# Nanobody variants against a helical site on an FMN reductase-like protein

A tyrosine on one of the target's helices lay against the CDR3 loop of the starting nanobody. Around it, CDR1 and CDR2 met other helical residues, while the nanobody's framework rested on an adjoining target loop. The target was an NADPH-dependent FMN reductase-like domain-containing protein from Alteromonadaceae, and the sequence used may represent a single domain. All structures and binding effects described here were computed predictions, not experimental measurements.

Target sequence: MKVAVICGSQRKSSQTAKVGQYAVNHLTDLGHDTYFLDLAVHPLTNFDDSFWSEPSGTLQTQWQPISDELKSADALIVITPDWHGMVPSCLKNFFLYCGVKETANKPGLIIALSASTGGYLPVAELRISSSKNNRICWIPDHLIIRNVKACFNTPCPSEDKDDTYIQARFSHSLGLLLQYAVGLSGVRESAVADYKTYPFGM

Starting nanobody: QVQLQESGGGLVQAGGSLRLSCTTSGFDISKHFYSWFRQAPGEEREFVGRIIVVFGLNRYADSVKGRFTISRDNAKNTFYLQMNSLKTEDTAVYYCAAFDMRDEGFYWGQGTQVTVSS

Backbone model:
């Protein structure tokens, strides 16, 4: 399978990118292809209506290579920090670019990061949005990684119980995501997934 | 109660092979992570390898990749560490460990000595 790993932080060298790289390494060891997108390294111009009105314009030209990678993905992992109880603006902007071609009927795993006790509000924000025209199928599991600086530090696996616990949770949630990816490929290939006839979500 | 017991340690010549066993009991709590660690005299305990049960995926320290293999026998509640092409640097006390998701903690065996002579 191919899994797109989206790091939704605007910080370079972020904890989000660290967790994203761990996910890429884990998937590669399982024999899966990956697409790694760090929005701090490859920022997208703020979305506006020129995306629709200018088919050869700057927004479409910037988006096309990312769109091509997402079209061929079977699943998404979306990793977000908790900024003021929200996902960062770069991640919201990314989802404004995504349409049926990129994300429809694909399973998604949310991984939220907090330096302290937060993380749930970004999960809730993503779960209540992204259905109308993105049509992402968030799986019924997610991760909230608190104290992320002490976790996922390669190359040295630790005896630290919190790191061991969250790595075990990651393996479980990834296994679930991959099973949903198998099931949802049938949905995407079905005649009922007809977004030419039913172009608008509600 | 969860208990782990290592066996199969001993003296072996460099280039030789040895298989360690870790027998578990009280095992209503099958875990994702079953690990081998080792500790040489005067050194900190270091990671050797781990099995991620949900995928059957093994992880190894760089120093042992290609030489050591972890396996399991569910019917016997036993995990194995097959050590091939042993080096004198592999001399250590080897520990098995299980991580319990409910307790969020490690359970350790008492260790078994492996000595590799030149």
């Amino acid at each position: 399978m191919k899994v797109a790993v989206i790091c939704g932080s605007q910080r370079k060298s972020s904890q989000t990118a660290k967790v994203g790289q761990y996910a890429v390494n884990h998937l590669t060891d399982l024999g899966h292809d990956t697409y790694f997108l760090d929005l701090a390294v490859h920022p997208l111009t703020n979305f506006d209506d020129s995306f629709w009105s200018e088919p050869s314009g700057t927004l479409q030209t910037q988006w096309q290579p990312i769109s091509d990678e997402l079209k061929s993905a079977d699943a998404l992992i979306v990793i977000t920090p908790d900024w003021h109880g929200m996902v960062p603006s770069c991640l919201k902007n990314f989802f404004l670019y995504c349409g049926v071609k990129e994300t429809a009927n694909k399973p998604g795993l949310i991984i939220a990061l907090s330096a302290s006790t937060g993380g749930y509000l970004p999960v809730a924000e993503l779960r209540i949005s992204s259905s109308k025209n993105n049509r992402i199928c968030w799986i019924p599991d997610h991760l909230i990684i608190r104290n992320v600086k002490a976790c996922f530090n390669t190359p040295c696996p630790s005896e630290d119980k919190d790191d061991t616990y969250i790595q075990a949770r990651f393996s479980h949630s990834l296994g679930l995501l991959l099973q949903y990816a198998v099931g949802l490929s049938g949905v995407r290939e079905s005649a009922v997934a007809d977004y030419k006839t039913y172009p608008f979500g509600m | 109660q969860v208990q782990l017991q290592e066996s199969g340690g001993g003296l072996v010549q460099a280039g030789g092979s040895l298989r360690l066993s870790c027998t578990t009991s009280g095992f209503d709590i099958s875990k994702h992570f079953y690990s081998w660690f080792r500790q040489a005299p005067g050194e900190e305990r270091e990671f050797v390898g781990r099995i991620i049960v949900v995928f059957g995926l093994n992880r190894y320290a760089d120093s042992v990749k290609g030489r050591f293999t972890i396996s399991r026998d569910n019917a016997k509640n036993t995990f194995y560490l097959q050590m091939n092409s042993l080096k004198t640097e592999d001399t250590a006390v080897y520990y098995c460990a299980a991580f319990d998701m409910r307790d969020e903690g490690f359970y350790w065996g008492q260790g078994t000595q492996v000595t590799v002579s030149s």

Residues were numbered sequentially along each chain, without an antibody numbering scheme. Each candidate carried one replacement in the nanobody and was compared with the working design, meaning the best design up to that point.

## CDR3 beside target Lys161 and Tyr165

Phe106→Gln replaced a CDR3 ring that lay against target Glu159, Lys161 and Thr164. The candidate ranked far lower than the starting design and was set aside. It could not be placed reliably on the target, so its contacts were unknown. The ring had probably covered the nonpolar portions of those target side chains, a role for which a flexible amide is poorly suited.

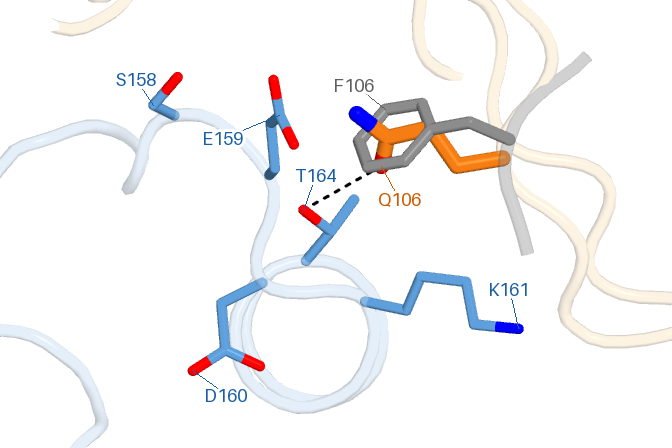
Phe106→Gln is shown with the old side chain in gray, the new one in orange, and target residues including Glu159, Lys161 and Thr164 in blue. The close-ups each come from a single predicted structure, whose polar contacts are dashed; the text goes by what most predictions agree on, which may be fewer bonds.

Phe106→Arg exchanged the same ring, beside target Glu159, Lys161 and Thr164, for a long, positively charged side chain. Predicted affinity fell sharply, and phenylalanine was retained. Again no dependable binding arrangement emerged. Although arginine can pair with glutamate, that possibility apparently did not make up for the loss of the hydrophobic ring.

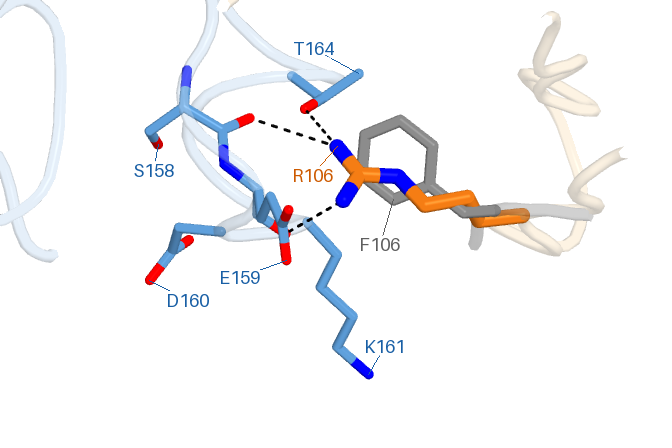
Phe106→Arg is shown beside target residues Ser158 to Lys161 and Thr164.

Glu104→Phe put an aromatic ring in place of a CDR3 glutamate that rested on target Tyr165. This was a much poorer predicted binder and was not carried forward. Its position on the target was uncertain, leaving no contacts to explain the result. One possibility was that position 104 was exposed enough to prefer a polar side chain, despite its aromatic neighbour.

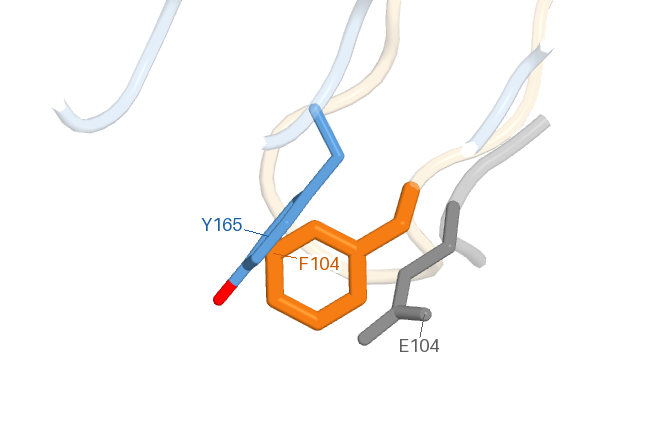
Glu104→Phe is overlaid on the working design's pose next to target Tyr165.

In Phe99→Ile, a branched aliphatic side chain replaced the CDR3 ring that contacted target Lys161, Thr164 and Tyr165. The candidate scored far below the starting design, which remained the working design. No trustworthy complex was obtained. Hydrophobicity alone seemed insufficient here, perhaps because the shorter isoleucine could not span neighbouring turns of the target helix.

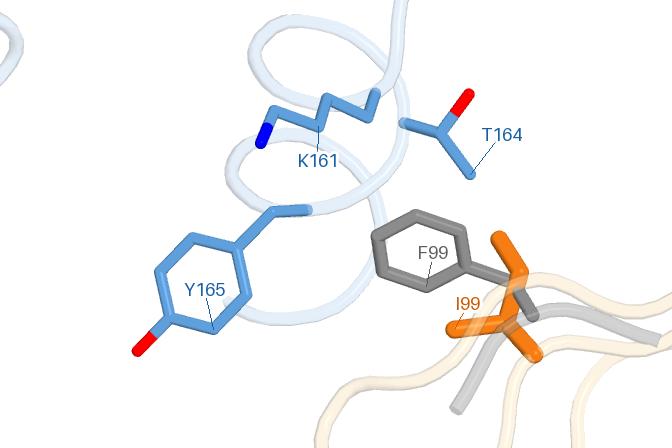
Phe99→Ile is superimposed on the working design's pose with target Lys161, Thr164 and Tyr165.

Glu104→Arg reversed the charge of the CDR3 residue lying on target Tyr165. The candidate ranked higher and became the working design. Arg104 lay against the same tyrosine, so the gain involved no new partner. Its guanidinium group may have interacted favorably with the aromatic ring while remaining well hydrated, a combination that neither glutamate nor phenylalanine would offer.

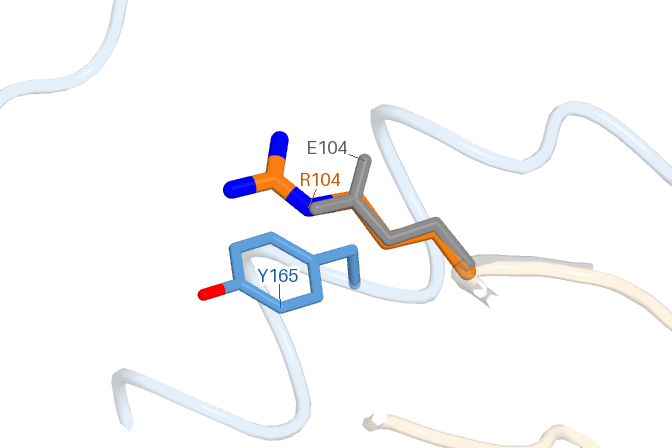
Glu104→Arg is shown alongside target Tyr165.

Gly105→Asp added a side chain at the adjacent CDR3 position, where glycine had made no consistent contact with the target. Predicted affinity rose, and the replacement was kept together with Arg104. Asp105 lay against target Lys161 and formed a salt bridge with it. This pairing of opposite charges was the likely source of the improvement.

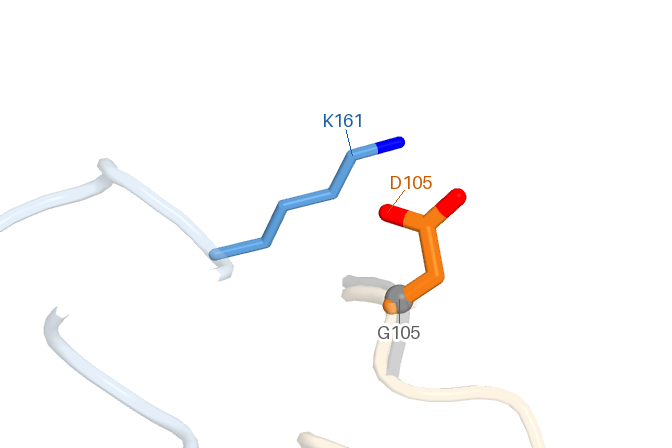
Gly105→Asp is shown with target Lys161.

Met101→Trp enlarged a CDR3 residue that sat among target Tyr165, Ala168 and Arg169. The replacement was predicted to be very harmful and was dropped. Trp101 still met Tyr165 and Ala168 but no longer reached Arg169, and elsewhere nanobody Arg50 lost its contact with target Pro157. The rigid indole probably could not follow the surface as methionine had, and may have shifted the nanobody.

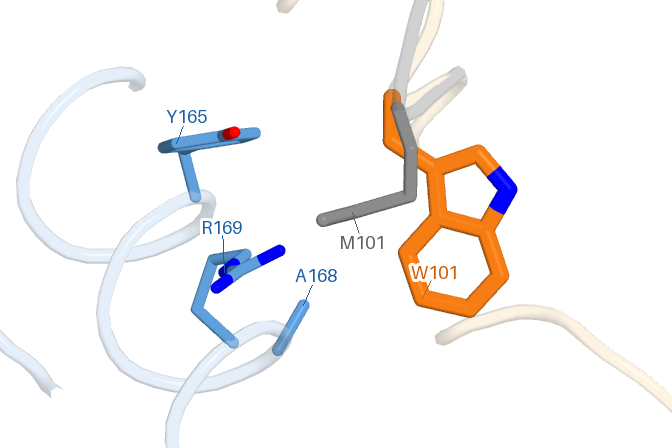
Met101→Trp is shown among target Tyr165, Ala168 and Arg169.

Phe99→Met substituted a flexible hydrophobic chain for the ring against target Lys161, Thr164 and Tyr165. The candidate scored below the working design, so Phe99 stayed. Met99 touched the same target residues, and the contacts alone therefore did not explain the decline. Taken with the isoleucine result, it suggested that a broad, flat ring fitted this surface better than an aliphatic chain.

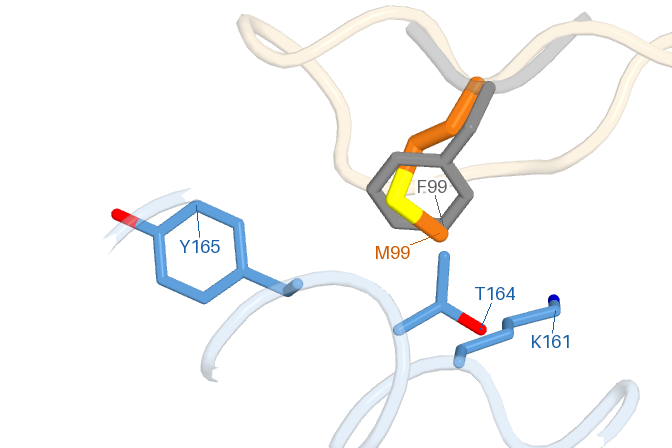
Phe99→Met is shown against target Lys161, Thr164 and Tyr165.

## The flanks near target Asp29 and Glu159

Leu57→Ala shortened a CDR2 side chain that leaned on target Asp29 and Leu30. The result was a poorer predicted binder, and leucine was kept. Ala57 only grazed Leu30 and no longer met Asp29. Its methyl group was presumably too small to maintain hydrophobic packing against this helix.

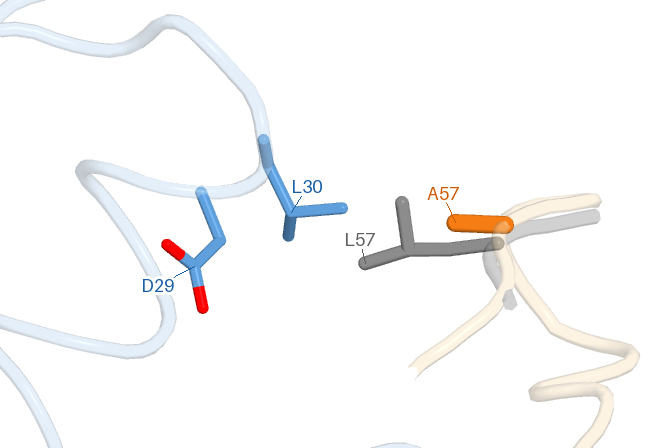
Leu57→Ala is shown opposite target Asp29 and Leu30.

On the other flank, Phe106→Asn placed a small amide where the CDR3 ring now contacted target Glu159 and Thr164. Predicted affinity fell, leaving the working design unchanged. Asn106 had no persistent partner on the target, and framework Phe47 lost its contact with target Pro157. As with glutamine and arginine, a polar side chain seemed unable to stand in for the ring. The penalty was milder here, but the working design had since acquired Arg104 and Asp105, so the sizes were not directly comparable.

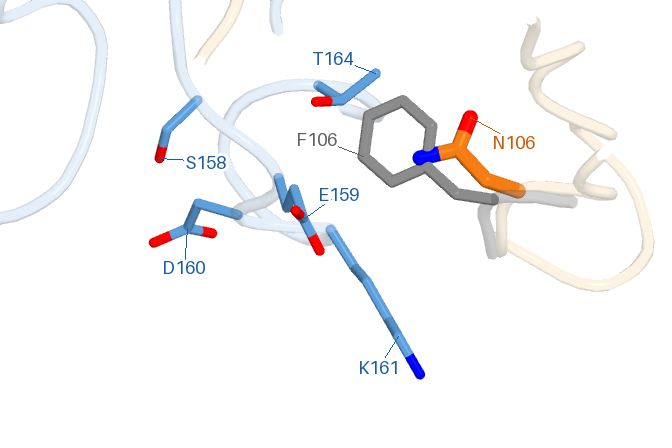
Phe106→Asn is shown near target residues Ser158 to Lys161 and Thr164.

Arg59→Val removed the charge from a CDR2 residue that formed a salt bridge with target Asp29. The replacement was predicted to be harmless, ranking about level with the working design, and was not adopted. Val59 made no lasting contact with the target. The salt bridge thus appeared to contribute little, as can happen when water competes for both charged groups.

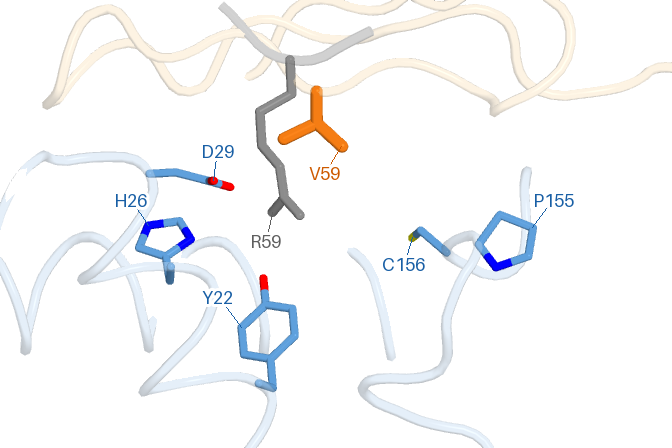
Arg59→Val is shown with target Tyr22, His26, Asp29, Pro155 and Cys156.

## The helical face around target Ala168 and Ser171

Phe33→Arg introduced a positive charge in CDR1, where the ring had covered target Thr164 and Ala168. The candidate ranked much lower and was discarded. Its placement on the target could not be established with confidence. A patch presenting threonine and alanine methyl groups would probably offer little compensation for burying a charge.

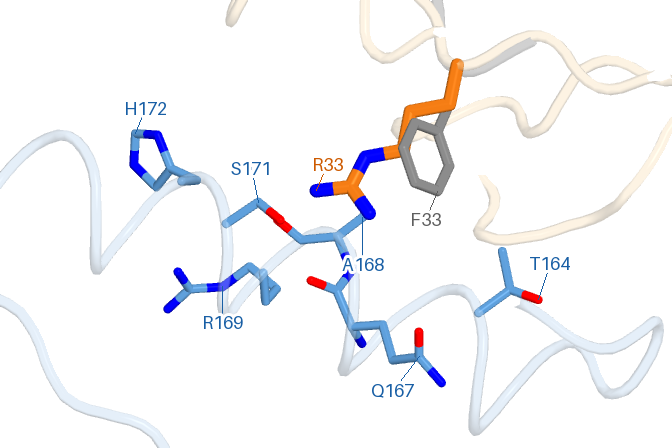
Phe33→Arg is overlaid on the working design's pose near target residues including Thr164, Gln167 and Ala168.

Ile52→Asp put a short acidic side chain in CDR2, where isoleucine had only brushed target His26 and Ser171. Predicted affinity rose substantially, and this candidate became the working design. Asp52 formed a hydrogen bond with Ser171, while nanobody Leu57 gained contact with target His26. The carboxylate likely gave the serine hydroxyl a partner that isoleucine could not provide, and may have let CDR2 settle closer to the target.

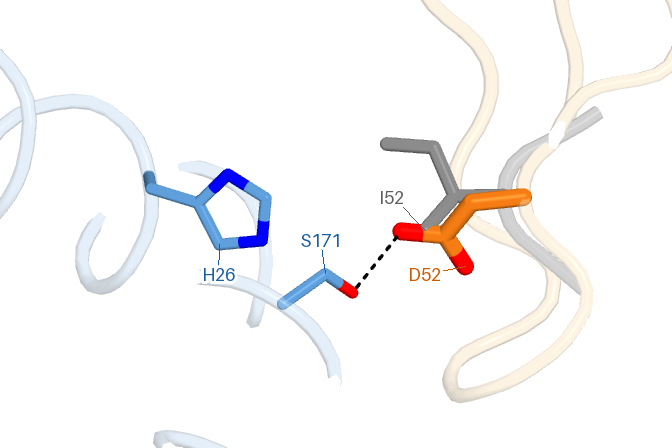
Ile52→Asp is shown with target His26 and Ser171.

Met101→Glu brought an acidic side chain to the CDR3 position that contacted target Tyr165, Ala168 and Arg169. It scored far below the working design, and methionine was retained. Glu101 made only marginal contact with Tyr165 and Ala168 and formed no salt bridge with Arg169. Elsewhere, nanobody Phe106 gained contact with target Lys161, while nanobody Phe55 parted from target Leu178. Together with the tryptophan result, this suggested that position 101 needed a side chain both nonpolar and pliable.

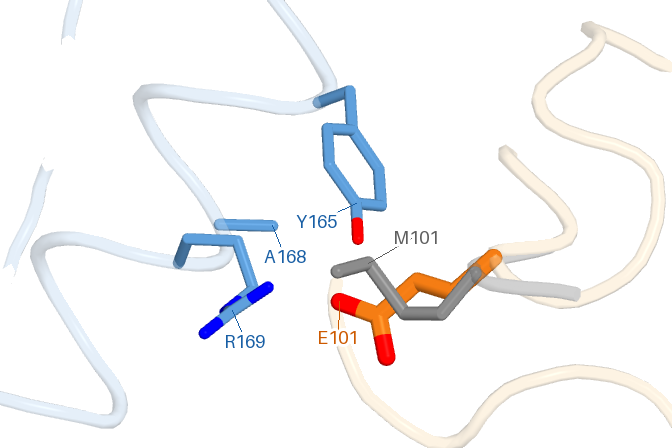
Met101→Glu is shown beside target Tyr165, Ala168 and Arg169.

Phe55→Met changed a CDR2 ring that lay across target Leu30, Ser171, Leu174, Gly175 and Leu178. Predicted affinity was essentially unchanged, and the working design kept phenylalanine. Met55 still met Leu30, Ser171 and Gly175, but not Leu174 or Leu178. This largely nonpolar patch seemed to tolerate another sizeable hydrophobic side chain, even with less of its surface covered.

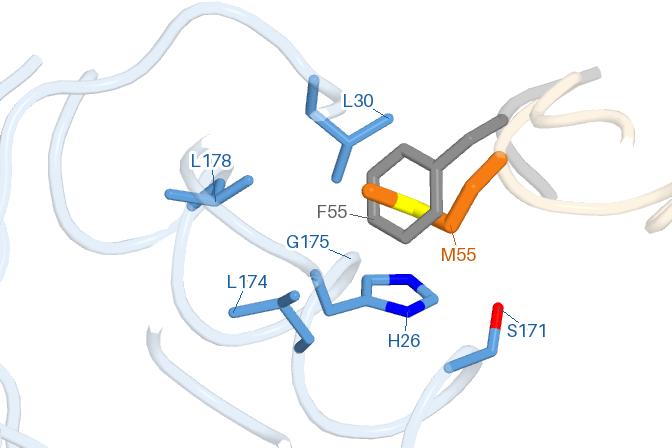
Phe55→Met is shown with target His26, Leu30, Ser171, Leu174, Gly175 and Leu178.

## The interface as a whole

The best design of the series carried Ile52→Asp/Glu104→Arg/Gly105→Asp. It ranked far higher than the starting nanobody, and its interface was predicted with confidence. In this complex, Arg104 also formed a hydrogen bond with target Tyr165.

Final nanobody: QVQLQESGGGLVQAGGSLRLSCTTSGFDISKHFYSWFRQAPGEEREFVGRIDVVFGLNRYADSVKGRFTISRDNAKNTFYLQMNSLKTEDTAVYYCAAFDMRDRDFYWGQGTQVTVSS

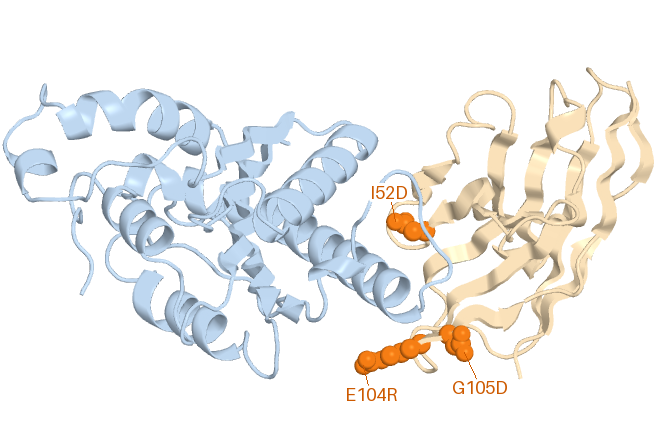
The final complex is shown with the target in pale blue, the nanobody in pale orange, and the side chains that differ from the start as orange spheres.

The predictions favored a binder that covered the target helix from Lys161 to Arg169 with well-fitted hydrophobic side chains: phenylalanine at nanobody positions 33, 99 and 106, and a flexible methionine at 101. Near target Leu30, they preferred leucine to alanine at position 57 and accepted either phenylalanine or methionine at 55. Framework Phe37, Arg45, Phe47 and Trp108 met the target loop from Cys156 to Glu159, although their importance was not tested.

Charged side chains were favored where they had a suitable partner: nanobody Asp52 with target Ser171 above all, and also Arg104 with Tyr165 and Asp105 with Lys161. The charge at position 59 appeared dispensable. The predictions argued against polar replacements for the rings at 33 and 106, aliphatic chains at 99, a bulky ring or an acid at 101, and phenylalanine at 104. A nearby opposite charge on the target was not, by itself, a reason to give up a well-packed hydrophobic residue.